Engineer: How does a nanobody grip a site where aromatic and aliphatic side chains on β-strands lie beside a loop bearing arginine and tyrosine? It has to cover greasy surface while accommodating charge and exposed backbone. The target is a T9SS type B sorting domain-containing protein from Flavobacteriaceae, possibly just one domain of it.

Target sequence: MVVEDENGCTAEAQINMEFIDIEIPNFFTPNDDGDNDTWVPENLEGFPRARVEVFDRYGRIITQFGHKGEWDGTYNGSLLPTGDYWYTITLDGGRQFVGNVTLYR

Starting nanobody: QVQLQESGGGLVQAGGSLRLSCAASGSTSSIDYMGWYRQAPGKEREFVAGIRRGGSTGYADSVKGRFTISRDNDTVYLQMNSLKPEDTAVYYCAALAERIDRRGTYELYWGQGTQVTVSS

Folding the sequences together gives this model.
């Protein structure tokens, strides 16, 4: 069974295509306990042209990633403190989500 | 809805100064944050400076001590002193605002950009 890297596909892959939208966590705990150690919108991998940006409270760009990325709560290799950060998620068709995420240490 | 209009860009020699302005209009009472970003050709957009509704500010390390962000009502300014050729970029204003018609939902608005060129 062949599956394309977009939600479009051959006739075989169309049987496996899902209409699951992203779900956006509002917190994570990058404390290396195996739970919630990274932040990533759920089902992001289903949107190959997705772009995610995370910003600190002053608008500094903390991380940028596509549909296969995630954020481990660091900036340039340094651990960021507990606090509120905000994100933008841009999907196909101009769909944009903007909100905030809390990092707990 | 929020609209942003930048002005103040131009050509300046290294060591010179420019002052950028960004006027916000529309539903401006819902703006939580305004900031400046820049993008040089072939590079990704980068943060320059930001100001929160309460007046607190943040700066990229590359501009600290040379640039000052300030706010007067619905207009945000970026005073750029001691300009260097590496400051050459299109400068964009951005605003983060809560949507009035859907509480808890935010949008990020961008201006059209203003070119800053610093010659050596």
């Amino acid at each position: 069974m062949v599956v394309e890297d977009e939600n479009g596909c051959t006739a075989e892959a169309q049987i496996n295509m899902e209409f699951i939208d992203i779900e956006i966590p509002n917190f994570f705990t990058p404390n290396d306990d195996g739970d919630n150690d990274t932040w990533v919108p759920e089902n992001l991998e289903g949107f190959p042209r997705a772009r995610v940006e995370v910003f600190d409270r002053y608008g500094r760009i903390i991380t940028q990633f596509g549909h296969k990325g995630e954020w481990d709560g660091t900036y340039n290799g340094s651990l960021l403190p507990t606090g509120d950060y905000w994100y933008t998620i841009t999907l196909d068709g101009g769909r944009q989500f903007v909100g905030n995420v809390t990092l707990y240490r | 809805q929020v609209q942003l209009q930048e002005s103040g860009g131009g050509l300046v020699q290294a060591g010179g100064s420019l002052r950028l302005s960004c006027a916000a209009s529309g539903s401006t009472s819902s703006i939580d944050y305004m900031g400046w970003y820049r993008q040089a050709p072939g590079k990704e957009r980068e943060f320059v400076a930001g100001i929160r509704r309460g007046g607190s500010t943040g700066y990229a390390d590359s501009v600290k001590g040379r640039f000052t962000i300030s706010r007067d009502n619905d207009t945000v300014y970026l005073q750029m002193n001691s300009l260097k050729p590496e400051d050459t970029a299109v400068y964009y204003c951005a605003a983060l605002a809560e949507r009035i018609d859907r509480r808890g939902t935010y949008e990020l608005y961008w201006g059209q950009g203003t070119q800053v060129t610093v010659s050596s």

Analyst: Every structure and binding effect here is a model's prediction, and none is an experimental finding. Numbering runs sequentially along each chain, without an antibody scheme. The starting design, our first baseline, meets the target with all three CDR loops and with its framework residues Tyr37 and Phe47.

Engineer: The first mutant changes arginine 52 to alanine in CDR2 and leucine 96 to alanine in CDR3. Arg52 hydrogen-bonds to the backbone of target Arg57, close to its like charge, and Leu96 rests against target Trp86. Would this help or hurt the interaction?

Analyst: It is predicted to hurt badly. No reliable bound arrangement emerges. Alanine probably cannot reach either partner, but the two changes cannot be judged separately.

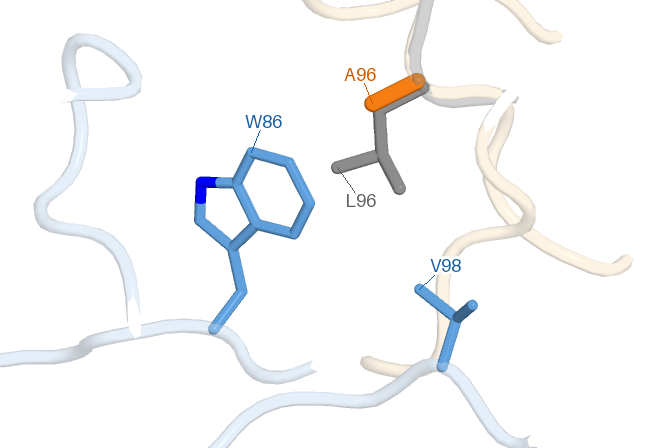
Leucine 96 to alanine is overlaid on the baseline pose, with the old side chain gray, the new one orange, and target Trp86 and Val98 blue. The close-ups each come from a single predicted structure, whose polar contacts are dashed; the text follows the consensus of the predictions, so the two can differ.

Engineer: Gly50 in CDR2 just grazes target Tyr58. True or false: changing glycine 50 to arginine strengthens binding.

Analyst: False; predicted binding gets far weaker, and the binder cannot be placed with confidence. A long, positive side chain may not fit so near the target's Arg57 and Tyr58.

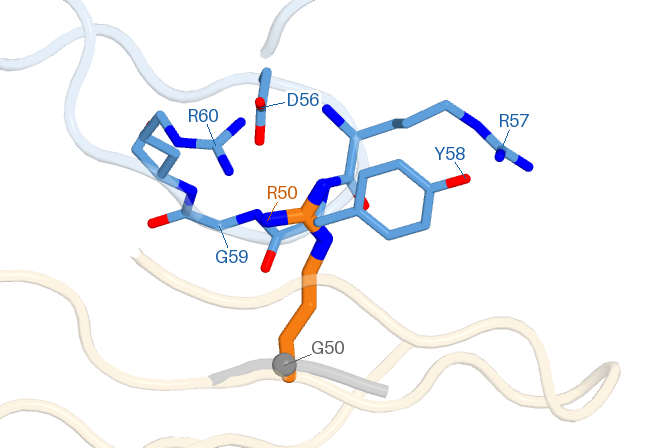
Glycine 50 to arginine is overlaid on the baseline pose beside target Asp56 through Arg60.

Engineer: In CDR2, Ser56 lightly touches target Arg57 and Tyr58, and Gly58 brushes that same tyrosine. Would you expect serine 56 to asparagine with glycine 58 to aspartate to help engagement?

Analyst: No, it should hinder engagement severely. The docking becomes uncertain. Both replacements are larger and could crowd the target loop, though either might be responsible.

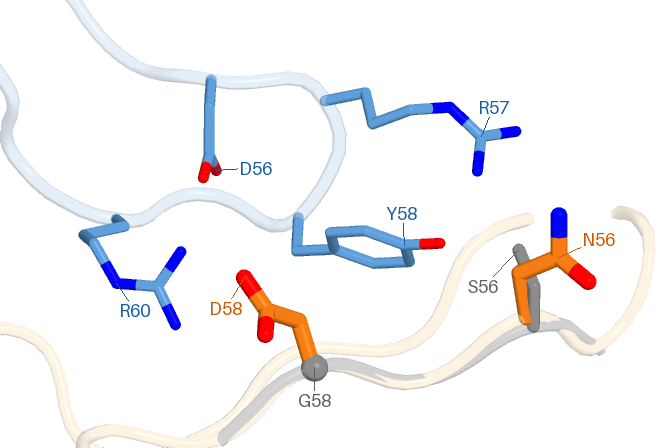
Serine 56 to asparagine and glycine 58 to aspartate are overlaid on the baseline pose near target Arg57, Tyr58 and Arg60.

Engineer: Asp32 in CDR1 has no steady target contact, while Tyr59 in CDR2 hydrogen-bonds through its backbone to target Arg60. How would you describe the impact of aspartate 32 to glutamate with tyrosine 59 to glutamine?

Analyst: Positive, by prediction, so both enter the baseline. Binder Glu32 still has no steady partner, and Gln59 keeps the backbone bond, which needs no particular side chain. The contacts explain neither the gain nor which change supplies it.

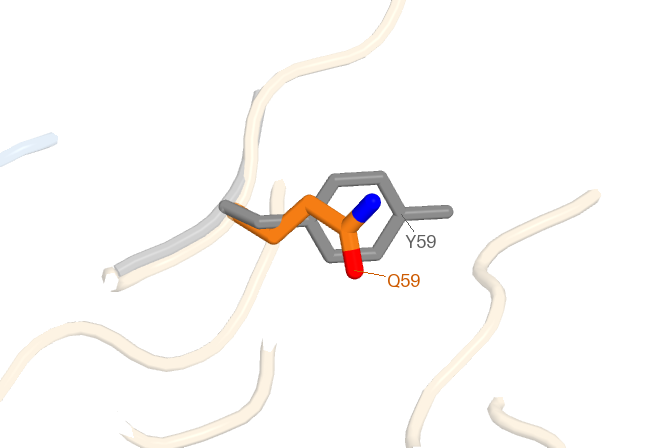
Tyrosine 59 to glutamine is shown, with no target residue near enough to draw.

Engineer: Tyr33 in CDR1 lies against target Tyr58 and Gly59 and hydrogen-bonds to the former's backbone. Does tyrosine 33 to arginine improve complementarity?

Analyst: No, modelled binding worsens sharply, with no dependable pose. Arginine can donate hydrogen bonds, but it probably cannot reproduce the ring's fit against the loop.

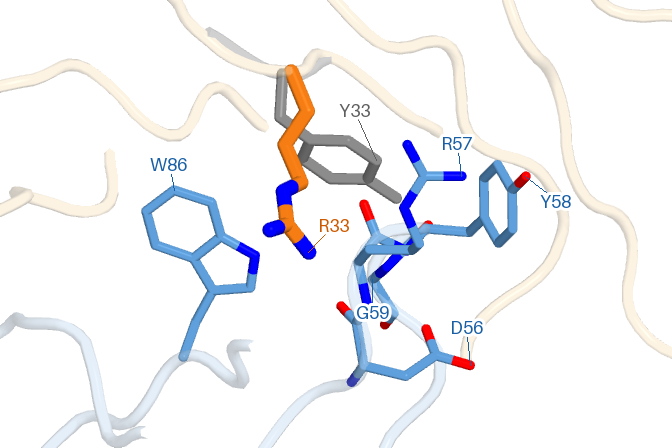
Tyrosine 33 to arginine is overlaid on the baseline pose near target Tyr58, Gly59 and Trp86.

Engineer: Binder Arg52 now also presses against target Arg57 and Tyr58, and binder Gly58 still skims that tyrosine. Would a mutant with arginine 52 to histidine and glycine 58 to aspartate be preferred over the baseline?

Analyst: No, the baseline is predicted to bind far better. The mutant has no well-defined placement. Histidine may fall short of the target backbone that arginine bonds to, or aspartate may crowd the loop.

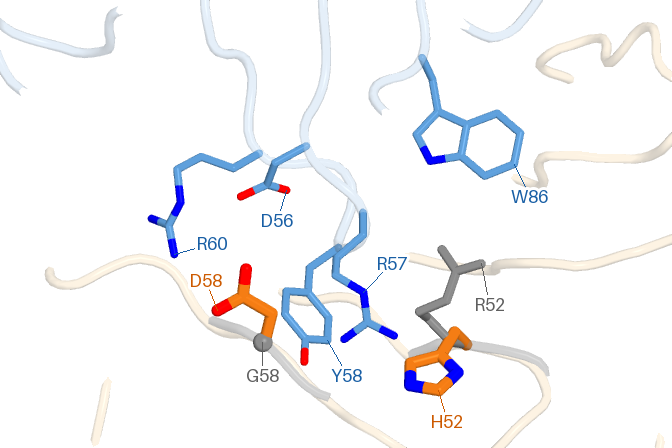
Arginine 52 to histidine and glycine 58 to aspartate are overlaid on the baseline pose near target Arg57, Tyr58 and Arg60.

Engineer: Gly54 in CDR2 makes no lasting contact with the target. Would glycine 54 to aspartate help or hurt?

Analyst: Help, according to the prediction, and it joins the baseline. Asp54 forms a salt bridge with target Arg57. Its negative charge plausibly also eases the repulsion between that arginine and the binder's Arg52.

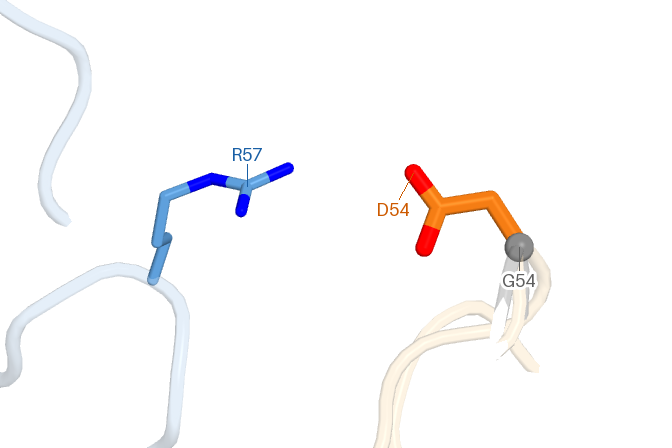
Glycine 54 to aspartate is shown with target Arg57.

Engineer: Take arginine 52 to tyrosine with glycine 58 to asparagine. Arg52 still holds the backbone of target Arg57 and leans on target Tyr58, which Gly58 hardly touches. True or false: this pair strengthens binding.

Analyst: False; computed binding is much weaker, and no convincing complex appears. A rigid ring may miss arginine's hydrogen bond, and asparagine may need more room than glycine, but their effects are entangled.

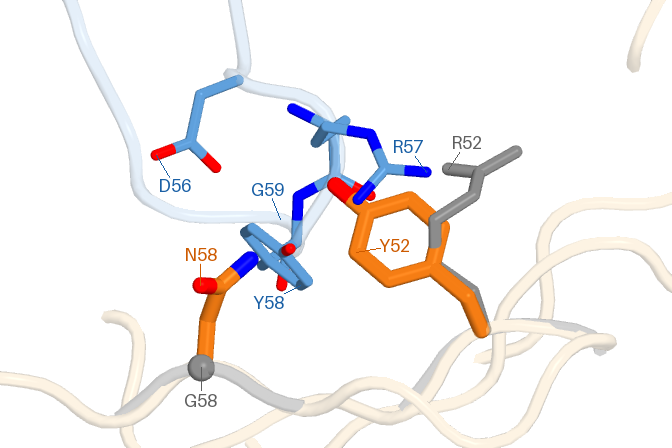
Arginine 52 to tyrosine and glycine 58 to asparagine are overlaid on the baseline pose beside target Asp56 through Gly59.

Engineer: Binder Tyr33 touches target Tyr58, Gly59 and Trp86 and retains its hydrogen bond, while Glu107 in CDR3 grazes target Val98. Would you expect tyrosine 33 to lysine with glutamate 107 to asparagine to help?

Analyst: No, engagement is expected to suffer greatly. The binder's position is unresolved. Losing the ring is the likelier cause, given the result with arginine there, although the second change could contribute.

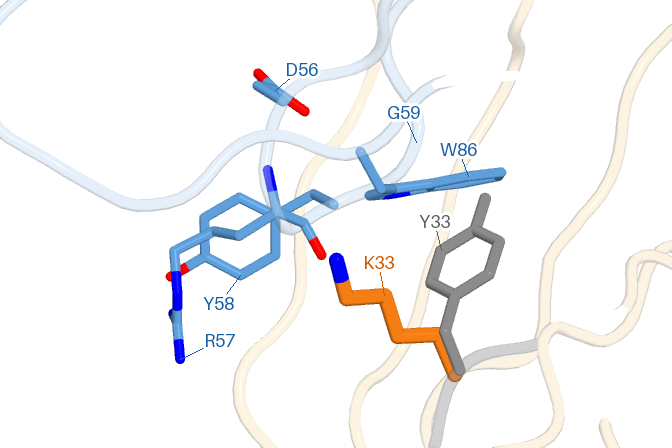
Tyrosine 33 to lysine is overlaid on the baseline pose near target Tyr58, Gly59 and Trp86.

Engineer: The binder's Glu98, in CDR3, has no steady target partner. How would you describe the impact of glutamate 98 to aspartate?

Analyst: Positive in the predictions, and it is carried forward. Asp98 makes no steady contact either, but binder Gly104 gains a backbone-to-backbone hydrogen bond with target Asn100, and binder Tyr106 gains packing against target Trp86 and Gly99. Shortening the side chain by one carbon may let CDR3 settle along the target strand.

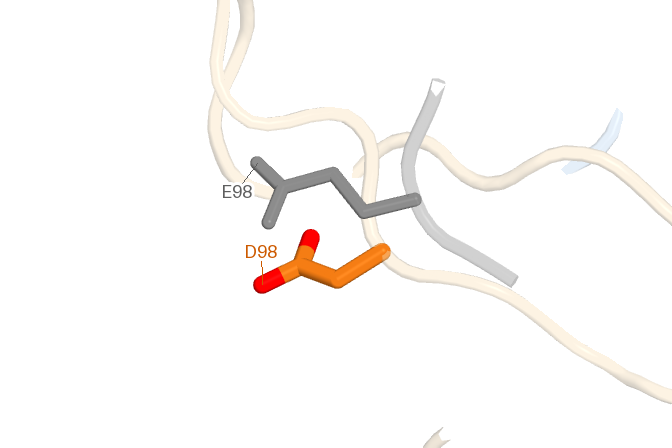
Glutamate 98 to aspartate is shown, with no target residue within drawing range.

Engineer: Binder Gly58 remains in glancing contact with target Tyr58. Does glycine 58 to tyrosine improve complementarity?

Analyst: No, predicted binding worsens greatly. The new ring does meet target Tyr58 and hydrogen-bond to target Arg60. However, the binder's Phe47, Gln59 and Tyr106 lose their respective contacts with target Tyr58, Arg60 and Trp86. The added bulk seems to buy local contacts by disturbing the wider interface.

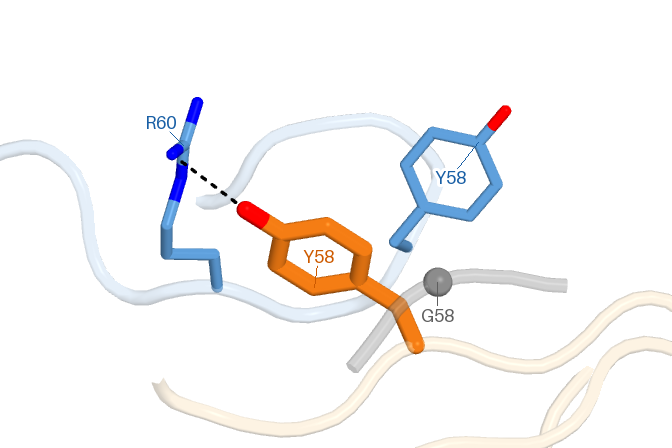
Glycine 58 to tyrosine is shown with target Tyr58 and Arg60.

Engineer: Arg102 in CDR3 has no persistent target contact. Would the arginine 102 to asparagine mutant be preferred over the baseline?

Analyst: No; neither is predicted to bind better, so Arg102 stays. Asparagine finds no steady partner either, suggesting that this charge matters little to the interface.

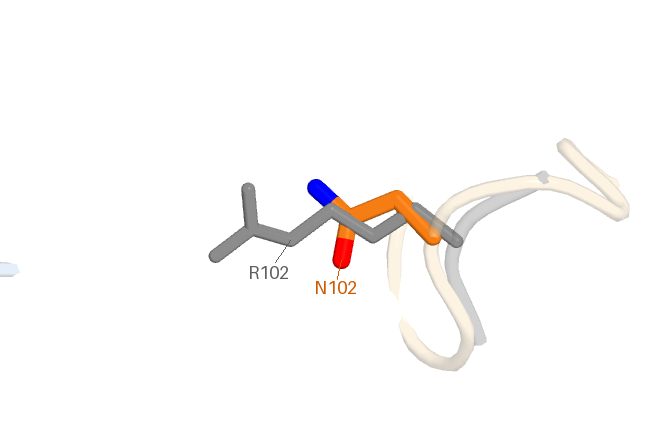
Arginine 102 to asparagine is shown, with no target residue close enough to include.

Engineer: Binder Arg52 lies against target Arg57 and Tyr58, bonded to the former's backbone. Would arginine 52 to lysine help or hurt?

Analyst: Hurt, and heavily, in the model, which offers no trustworthy pose. Since lysine keeps the charge, what matters is probably arginine's reach and its flat guanidinium group, which can pack and donate hydrogen bonds at once.

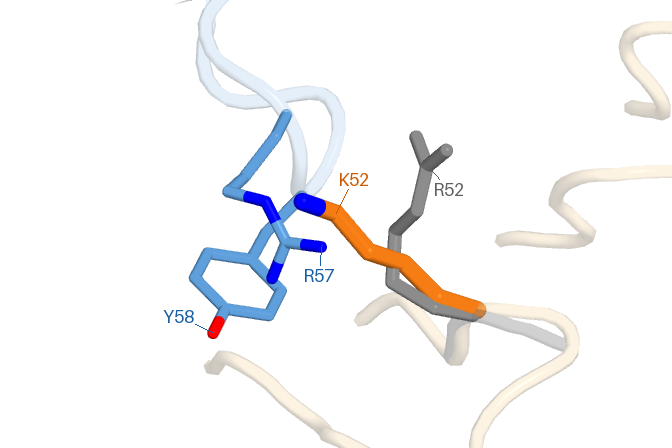
Arginine 52 to lysine is overlaid on the baseline pose beside target Arg57 and Tyr58.

Engineer: Ile100 in CDR3 does not consistently touch the target. True or false: isoleucine 100 to proline strengthens binding.

Analyst: False; predicted binding is essentially unchanged, and the baseline stands. Proline also lacks steady contact. The loop apparently tolerates its restricted backbone without profiting from it.

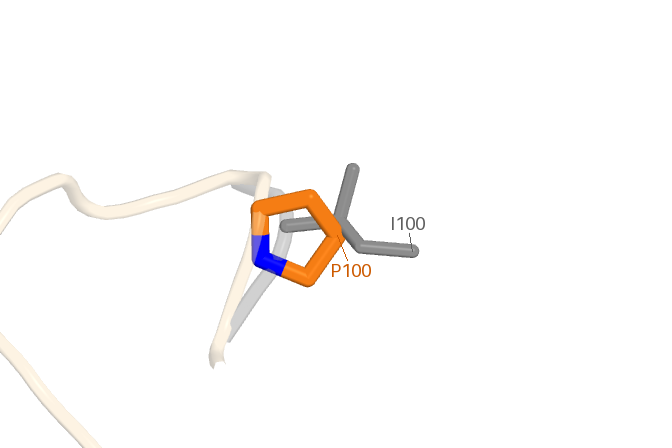
Isoleucine 100 to proline is shown, with no target residue near enough to appear.

Engineer: Binder Leu96 sits against target Trp86. Would you expect leucine 96 to threonine to help engagement?

Analyst: No, it is expected to hinder it greatly. Thr96 still touches that tryptophan, but binder Tyr106 no longer does, and binder Arg52 loses its packing against target Tyr58. Leucine's larger, nonpolar side chain may support the seating of both loops.

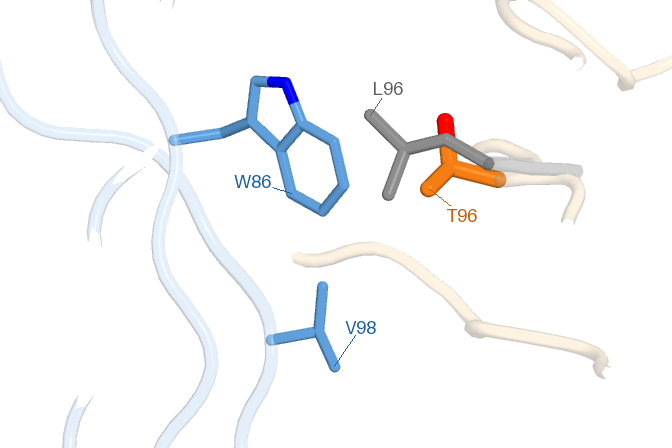
Leucine 96 to threonine is shown with target Trp86 and Val98.

Engineer: Binder Tyr33 bonds to the backbone of target Tyr58 and packs there and against Gly59 and Trp86. Leu108 in CDR3 covers target Trp86 and Val98. What is the impact of tyrosine 33 to phenylalanine with leucine 108 to glycine?

Analyst: Strongly negative, by prediction, leaving the bound arrangement in doubt. The pair removes a hydrogen-bonding hydroxyl and a hydrophobic side chain. Either loss could matter, so this does not establish that the hydroxyl is essential.

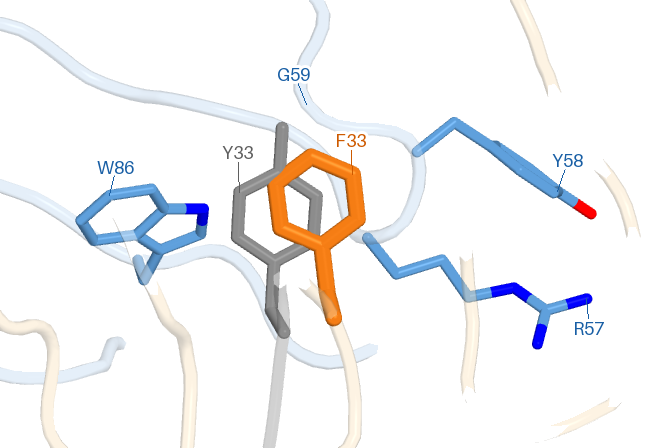
Tyrosine 33 to phenylalanine is shown with target Arg57, Tyr58, Gly59 and Trp86.

Engineer: Binder Gly104 and Tyr106 make backbone-to-backbone hydrogen bonds with target Asn100 and Val98, respectively, and the ring lies over target Trp86, Val98, Gly99 and Asn100. Does glycine 104 to leucine with tyrosine 106 to phenylalanine improve complementarity?

Analyst: No, computed binding is about the same, and neither change is kept. Both backbone bonds and the ring's contacts survive, while Leu104 adds packing against target Asn26 and Asn100. This stretch probably relies on its backbone and ring, though opposing effects could be cancelling.

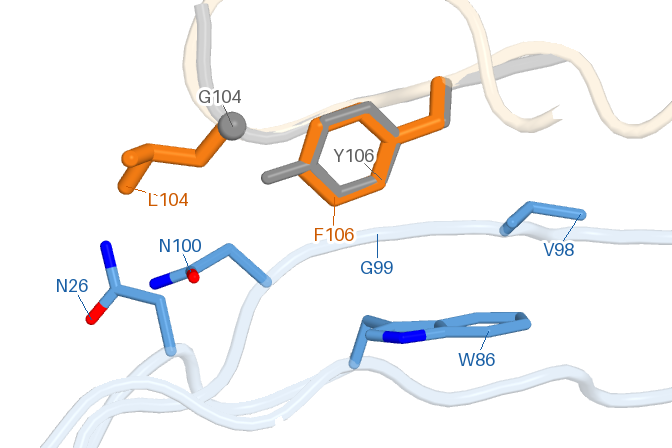
Glycine 104 to leucine and tyrosine 106 to phenylalanine are shown with target Asn26, Trp86, Val98, Gly99 and Asn100.

Engineer: Which design comes out best overall?

Analyst: The one combining aspartate 32 to glutamate, tyrosine 59 to glutamine, glycine 54 to aspartate and glutamate 98 to aspartate. It is predicted to bind far better than the start, with a confidently modelled interface.

Its sequence: QVQLQESGGGLVQAGGSLRLSCAASGSTSSIEYMGWYRQAPGKEREFVAGIRRDGSTGQADSVKGRFTISRDNDTVYLQMNSLKPEDTAVYYCAALADRIDRRGTYELYWGQGTQVTVSS

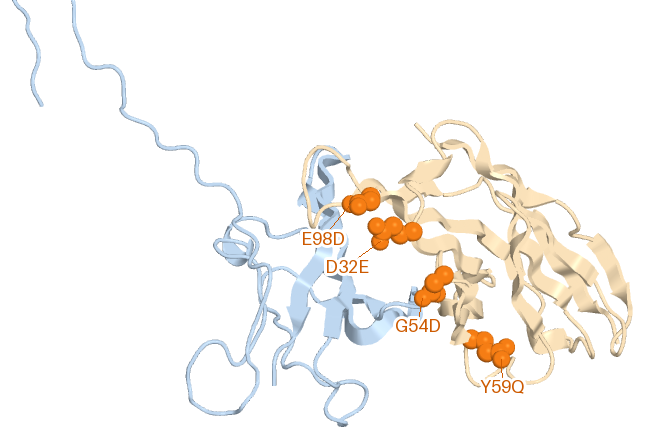
The whole final complex is shown with the target pale blue, the binder pale orange, and side chains that differ from the start as orange spheres.

Engineer: So what does this target want from a binder?

Analyst: At the target's Arg57 and Tyr58 loop, the predictions favor binder Tyr33 and Arg52, flat groups that pack while hydrogen-bonding to backbone. Over target Trp86 and Val98, they favor hydrophobic bulk from binder Leu96 and probably Leu108, an aromatic ring at 106, and backbone pairing through 104 and 106. The framework also takes part, although no mutant probes it: Tyr37 and Phe47 pack around target Gly59, while Glu44 and Arg45 form salt bridges with target Arg51 and Glu53, respectively.

The predicted gains come from around this core, including the shorter acid at binder position 98 and an acid at 54, though the latter's salt bridge is not among the final design's steady contacts. The predictions argue against bulky replacements for binder Gly50 or Gly58, positive side chains in place of Tyr33, a smaller polar residue for Leu96, and even lysine for Arg52. They favor adding a contact only when the existing ones survive.